The starting design is an antibody Fv set against the strands and adjoining loops of a gamma-butyrobetaine hydroxylase-like N-terminal domain-containing protein from Nitrosomonadaceae. Its structure, and every structure and binding effect that follows, is predicted from modelled interfaces rather than measured.

Target sequence: MQVKTISSNIPNGTLEILWNDGKRQLFTHAFLRTRCQCAHCKSYRLQGKATDVVSPQLRISGIHPAGMYGVQFIFNDGHDRGIYPWTYLRDLAP

Starting design: VH: QVQLQQSGPELVKPGASVKISCKASGYNILLYNLSWVKQRPGEGPEWIGRIIPLINMISSTGKFKDKATLTADKSSNTAYIHLSSLTSEDSAVYFCARTNPYLSLDYWGQGTTLTVSS VL: DIQMTQSPASLSASVGEAVTITCRLSENVYNFLAWYQQKQGKSPQLLVYRASNLAEGVPSRFSGSGSGTQFSLKINSLQPEDFGTYYCQHVYHDILTFGGGTKLEIK

Heavy- and light-chain residues carry the prefixes H: and L:, target residues carry none, and numbering is sequential along each chain. CDR-H1 and CDR-H2 cover a largely nonpolar surface formed by Ile6, Ile63, Pro65, Met68 and Trp86. CDR-H3 meets His64 and Ile74, while the light chain lies along Ser61 and the loop from Asn76 to Asp80. Each design is compared with the baseline, the best design up to that point.

For H:Asn56Lys, predicted binding is lower. The CDR-H2 asparagine packs on Thr5, whereas lysine only grazes Lys4. Backbone hydrogen bonds to Ile6 and Ser61 also disappear. Placing one positive charge near another may unsettle this edge of the interface.

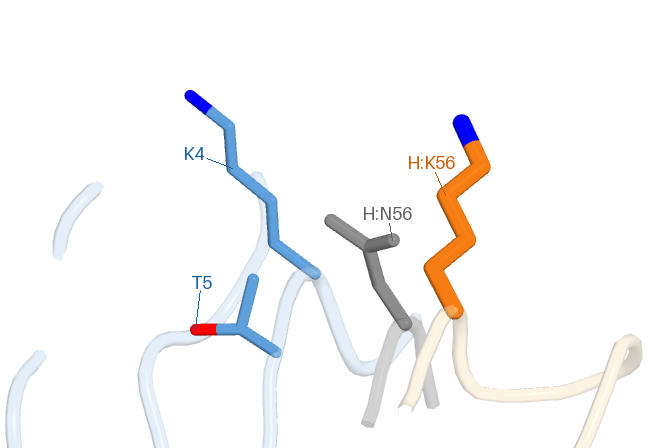
H:Asn56Lys near target Lys4 and Thr5, with the old side chain gray, the new one orange and target residues blue. Only one of the repeated predictions is pictured each time, with dashes for its possible hydrogen bonds; a bond that most other predictions lack is treated as absent in the text.

It seems from the prediction that H:Leu31Trp is strongly unfavorable to binding. The CDR-H1 leucine rests on Gly67 and Met68, but with tryptophan the complex has no reliable pose. The large, rigid ring probably cannot fit against this loop.

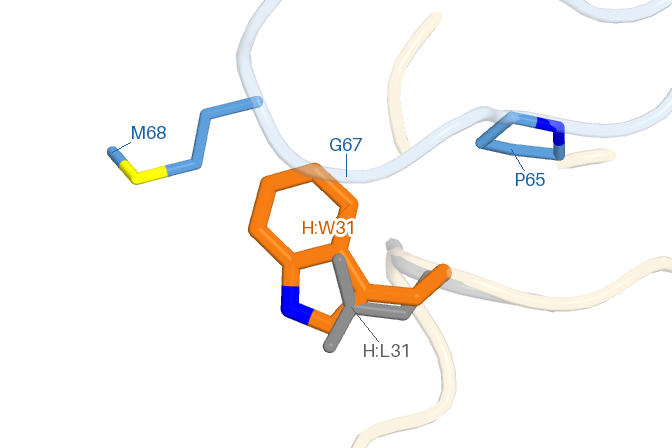
H:Leu31Trp with target Pro65, Gly67 and Met68.

Judged against the baseline, L:Arg50Asp confers greatly diminished predicted binding. The CDR-L2 arginine forms a salt bridge with Asp80, and the variant cannot be placed with confidence. Reversing the charge presumably turns attraction into repulsion.

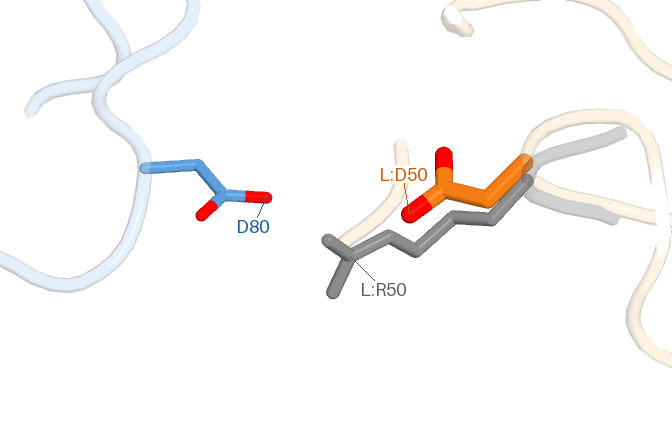
L:Arg50Asp, laid onto the earlier design's pose, with target Asp80.

Against the target, the L:Tyr30Asn form is predicted to perform better than the baseline. Tyrosine in CDR-L1 packs on Asp77 and Gly78. Asparagine keeps the Gly78 contact and hydrogen-bonds to its backbone, while L:His93 gains packing on Arg59. A small amide may suit this exposed backbone better than a ring does. The swap is carried forward.

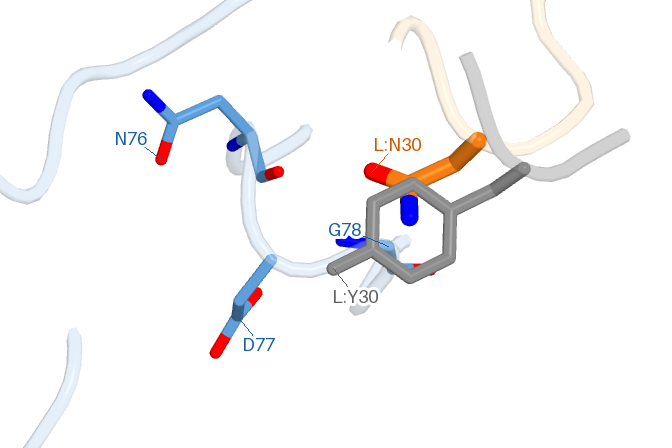
L:Tyr30Asn with target Asn76, Asp77 and Gly78.

For H:Pro101Arg, computed binding is higher. Proline in CDR-H3 touches only His64. Arginine keeps that contact, reaches Gln72 and makes a hydrogen bond from its own backbone to His64. Both its length and its backbone NH, which proline lacks, could contribute. This swap also joins the baseline.

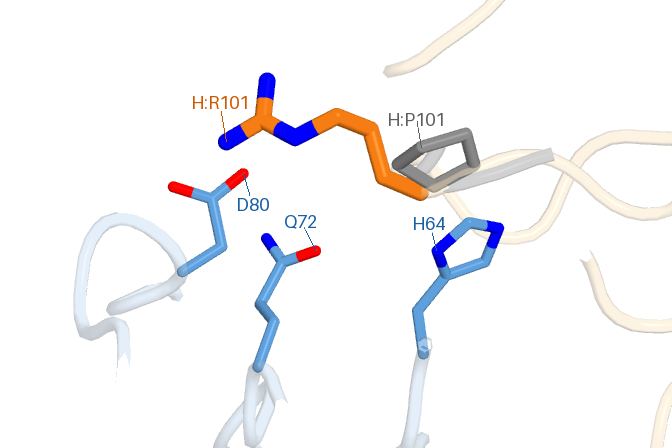
H:Pro101Arg with target His64, Gln72 and Asp80.

L:Phe32His appears inconsequential for predicted binding, and is not retained. The CDR-L1 phenylalanine spreads across Ser61, Ile74, Phe75 and Gly78. Histidine keeps only Ile74, and L:Arg50 now lies near the like charge of Arg81. The contacts do not explain this tolerance, although a ring on Ile74 may be sufficient.

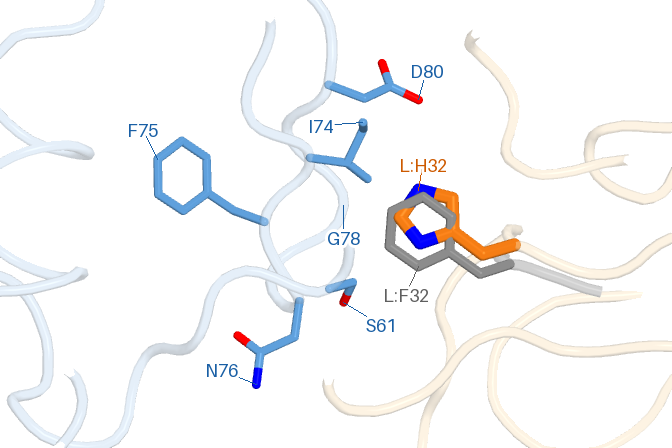
L:Phe32His with target Ser61, Ile74, Phe75 and Gly78.

Relative to the baseline, H:Asn100Leu, H:Arg101Met and L:Phe32Ile together confer diminished predicted binding. H:Leu100, like the asparagine, only brushes His64. H:Met101 keeps His64 and Gln72 and adds Ile74, but lacks the backbone hydrogen bond, and L:Ile32 makes no lasting contact. H:Thr99 also loses its bond to His64. New contacts from H:Tyr102 apparently do not compensate, though no single swap can be blamed.

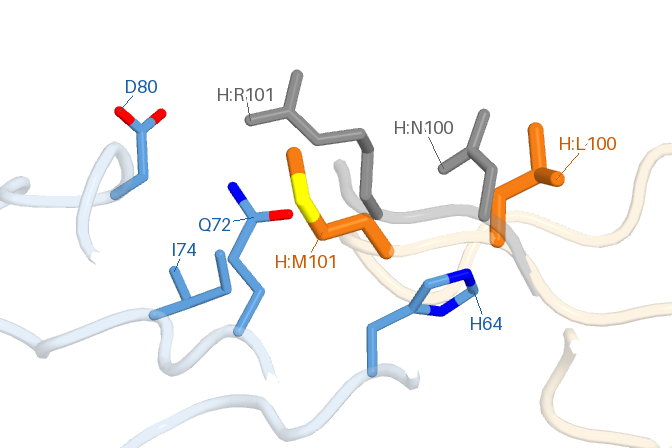
H:Arg101Met and H:Asn100Leu with target His64, Gln72, Ile74 and Asp80.

The H:Asn56Phe form is modelled to perform on a par with the baseline, which stands. Packing on Thr5 gives way to glancing contact with Lys4 and Thr5, and hydrogen bonds to His64 and Ser61 lapse elsewhere. Since a neutral ring is tolerated, the earlier lysine more likely suffered from its charge than its size.

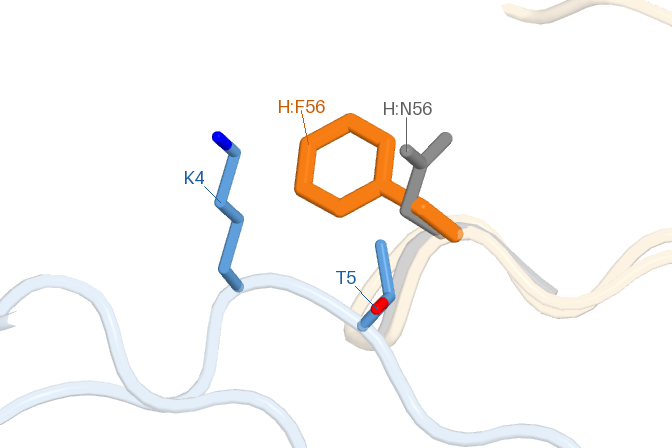
H:Asn56Phe with target Lys4 and Thr5.

For H:Leu31Ile, H:Asn33Lys and H:Thr99Ser combined, predicted binding is far lower. The original residues pack on Gly67 and Met68, hydrogen-bond to the Ile63 backbone and hydrogen-bond to His64, respectively. No dependable pose remains. A long lysine may be a poor substitute for the short amide at Ile63, but the three effects cannot be separated.

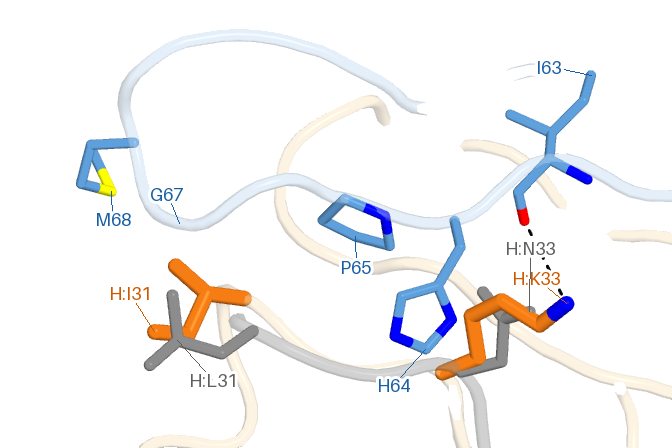
H:Leu31Ile and H:Asn33Lys with target Ile63, His64, Gly67 and Met68.

It seems that H:Ile55Asn, placed in the baseline, is highly unfavorable to predicted binding. The CDR-H2 isoleucine packs on Ile6 and Trp86 and forms a backbone-to-backbone hydrogen bond with Ile6. Asparagine loses that bond and only skims both residues, while H:Leu54 lets go of Pro65. This greasy patch probably needs a nonpolar side chain, which may also hold the backbones together.

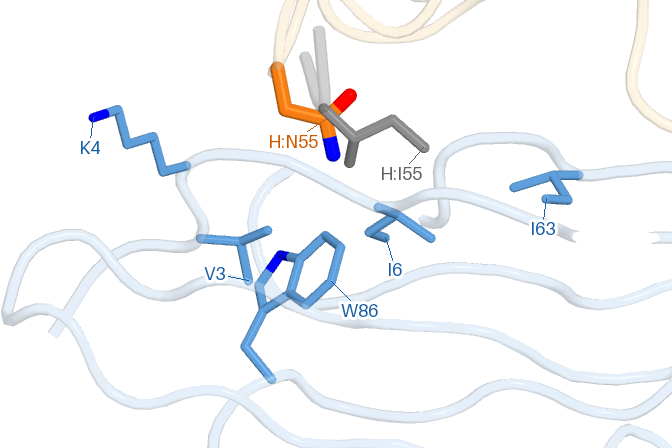
H:Ile55Asn with target Val3, Ile6, Ile63 and Trp86.

Judged against the baseline, H:Leu30Phe confers weaker computed binding. The CDR-H1 leucine packs on Met68, but phenylalanine finds no stable contact. H:Leu31 also loses Gly67, and H:Arg101 its hydrogen bond to His64. Hydrophobicity alone seems insufficient here, and the leucine's shape may matter.

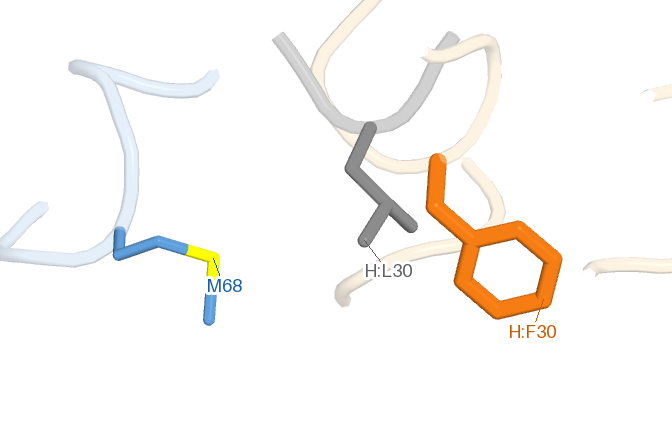
H:Leu30Phe with target Met68.

The form bearing H:Leu31Glu, H:Tyr32His and H:Leu54Arg is expected to perform worse than the baseline. H:Glu31 gives up packing on Gly67 and Met68. H:His32 adds a hydrogen bond to the existing His64 contact, and H:Arg54 keeps Pro65 but trades packing on Met68 for a hydrogen bond to its backbone. The H:Ile55 bond to Ile6 is lost. Together, the polar replacements seem a poor exchange on this nonpolar surface.

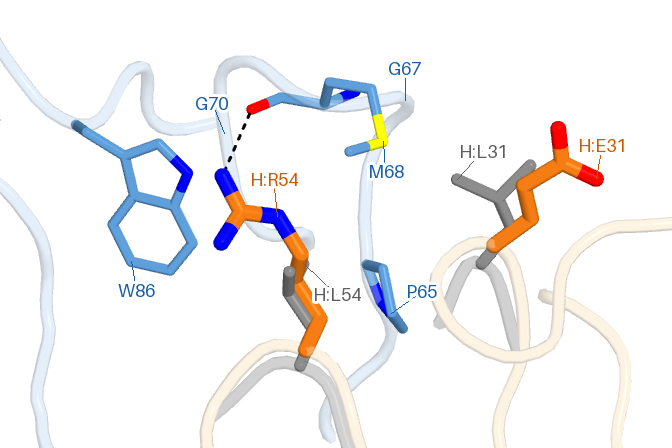
H:Leu54Arg and H:Leu31Glu with target Pro65, Gly67, Met68 and Trp86.

For H:Leu31Glu alone, predicted binding is steady, and the baseline is unchanged. Glutamate only brushes His64, Pro65, Gly67 and Met68, while H:Leu54 gains Trp86 and H:Ile55 gains Val3. The leucine's packing thus looks dispensable, and tryptophan's problem was probably bulk. The preceding decline likely involves H:Tyr32His or H:Leu54Arg, alone or in combination.

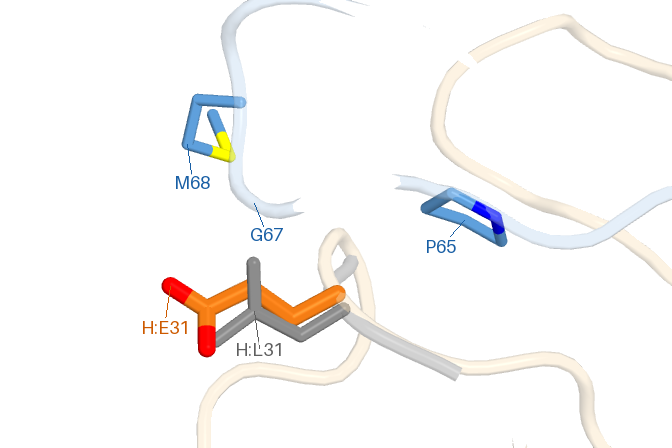
H:Leu31Glu with target Pro65, Gly67 and Met68.

Together, H:Tyr32Arg, L:Asn30Phe and L:Arg50Met appear severely unfavorable to modelled binding. They replace residues that pack on His64, pack on Gly78 and pair with Asp80, and the resulting pose is uncertain. Losing the salt bridge would fit the L:Arg50Asp result, but the other swaps may share responsibility.

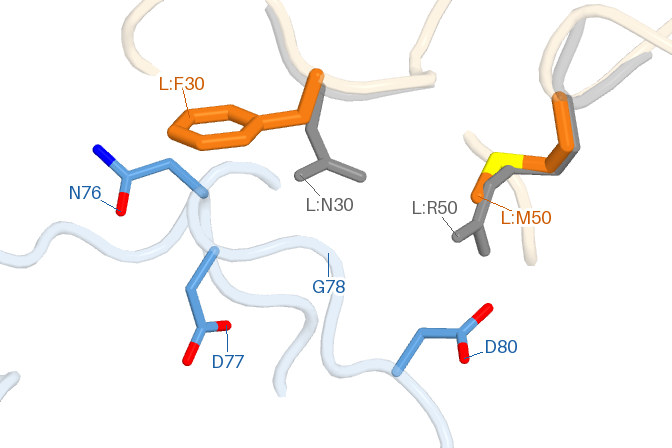
L:Asn30Phe and L:Arg50Met, laid onto the earlier design's pose, with target Asp77, Gly78 and Asp80.

Compared with the baseline, H:Asp106Gly, L:Val91Leu and L:Asp94Leu jointly confer improved predicted binding. Neither residue at H:106 holds a target contact. In CDR-L3, L:Leu91 packs on Ser61, which valine only grazed. L:Leu94 retains the aspartate's backbone hydrogen bond with Ser61 and adds packing on Ile10, Ser61, Gly62 and Ile63. The extra nonpolar contact plausibly outweighs the loss of the H:Thr99 and H:Arg101 bonds to His64, although no swap is isolated. All three are carried forward.

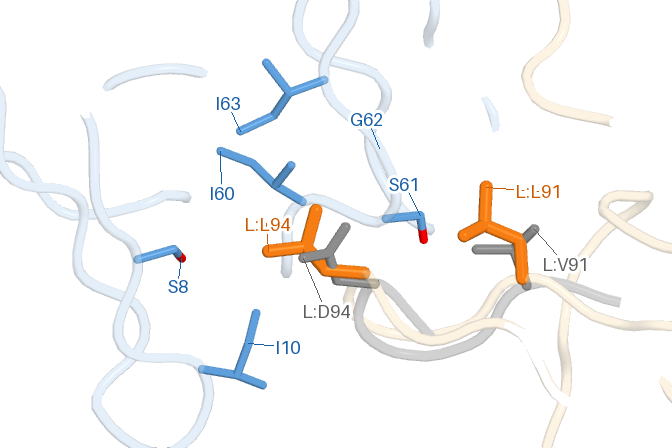
L:Asp94Leu and L:Val91Leu with target Ile10, Ser61, Gly62 and Ile63.

The H:Arg101Lys form is predicted to match the baseline, so arginine stays. In this background both side chains only lightly touch His64 and Gln72, suggesting that nothing here depends specifically on the guanidinium group.

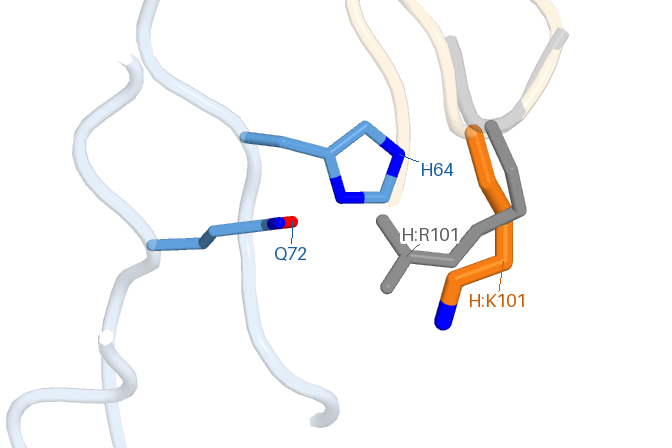
H:Arg101Lys with target His64 and Gln72.

For H:Tyr32Lys, H:Ile55Leu and L:His93Asn together, computed binding is lower, and none is kept. H:Lys32 still packs on His64. H:Leu55 preserves the isoleucine's contacts and adds Pro65, while L:Asn93 keeps Ile10 and Arg59 and gains hydrogen bonds to Ser61 and Asn76. H:Leu30 loses Met68, but otherwise the contacts do not account for the decline.

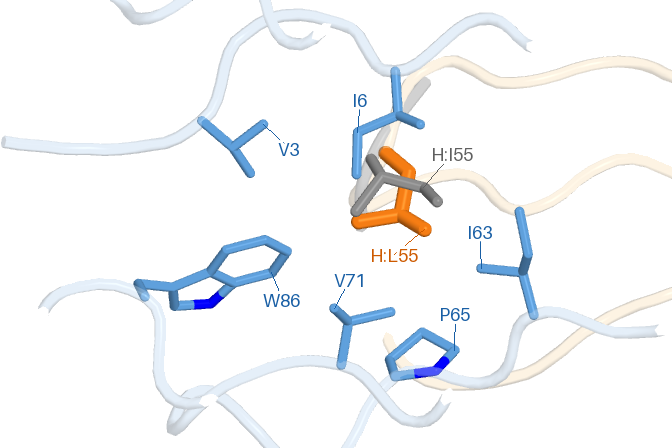
H:Ile55Leu with target Ile6, Ile63, Pro65 and Trp86.

The best design overall carries H:Pro101Arg, H:Asp106Gly, L:Tyr30Asn, L:Val91Leu and L:Asp94Leu. It is predicted to bind far better than the starting design, with a confidently modelled interface.

Final design: VH: QVQLQQSGPELVKPGASVKISCKASGYNILLYNLSWVKQRPGEGPEWIGRIIPLINMISSTGKFKDKATLTADKSSNTAYIHLSSLTSEDSAVYFCARTNRYLSLGYWGQGTTLTVSS VL: DIQMTQSPASLSASVGEAVTITCRLSENVNNFLAWYQQKQGKSPQLLVYRASNLAEGVPSRFSGSGSGTQFSLKINSLQPEDFGTYYCQHLYHLILTFGGGTKLEIK

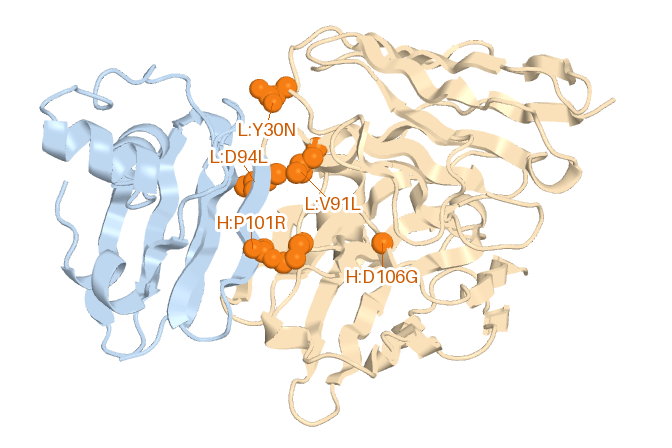
The whole final complex, with the target pale blue, the binder pale orange and side chains that differ from the start as orange spheres.

The predictions favor a binder that covers the target's nonpolar strands with aliphatic side chains and secures them with backbone hydrogen bonds. H:Ile55 on Ile6 and Trp86, H:Leu30 on Met68, and L:Arg50 paired with Asp80 have the clearest support. The leucines at L:91 and L:94, covering Ser61 and the patch from Ile10 to Ile63, are favored as part of a group. H:Ile52, H:Leu54, H:Met57 and H:Leu103 complete the nonpolar cover, with H:Asn33 bonded to the Ile63 backbone and H:Tyr32 on His64, though none was varied alone. Asparagine is preferred to tyrosine at L:30, and arginine to proline at H:101, where lysine also serves, yet neither position is a firm contact in the final model. L:32 accepts either phenylalanine or histidine against Ile74. The predictions argue against large aromatics at H:30 and H:31, a polar residue at H:55, lysine at H:56 beside Lys4, and a negative charge facing Asp80.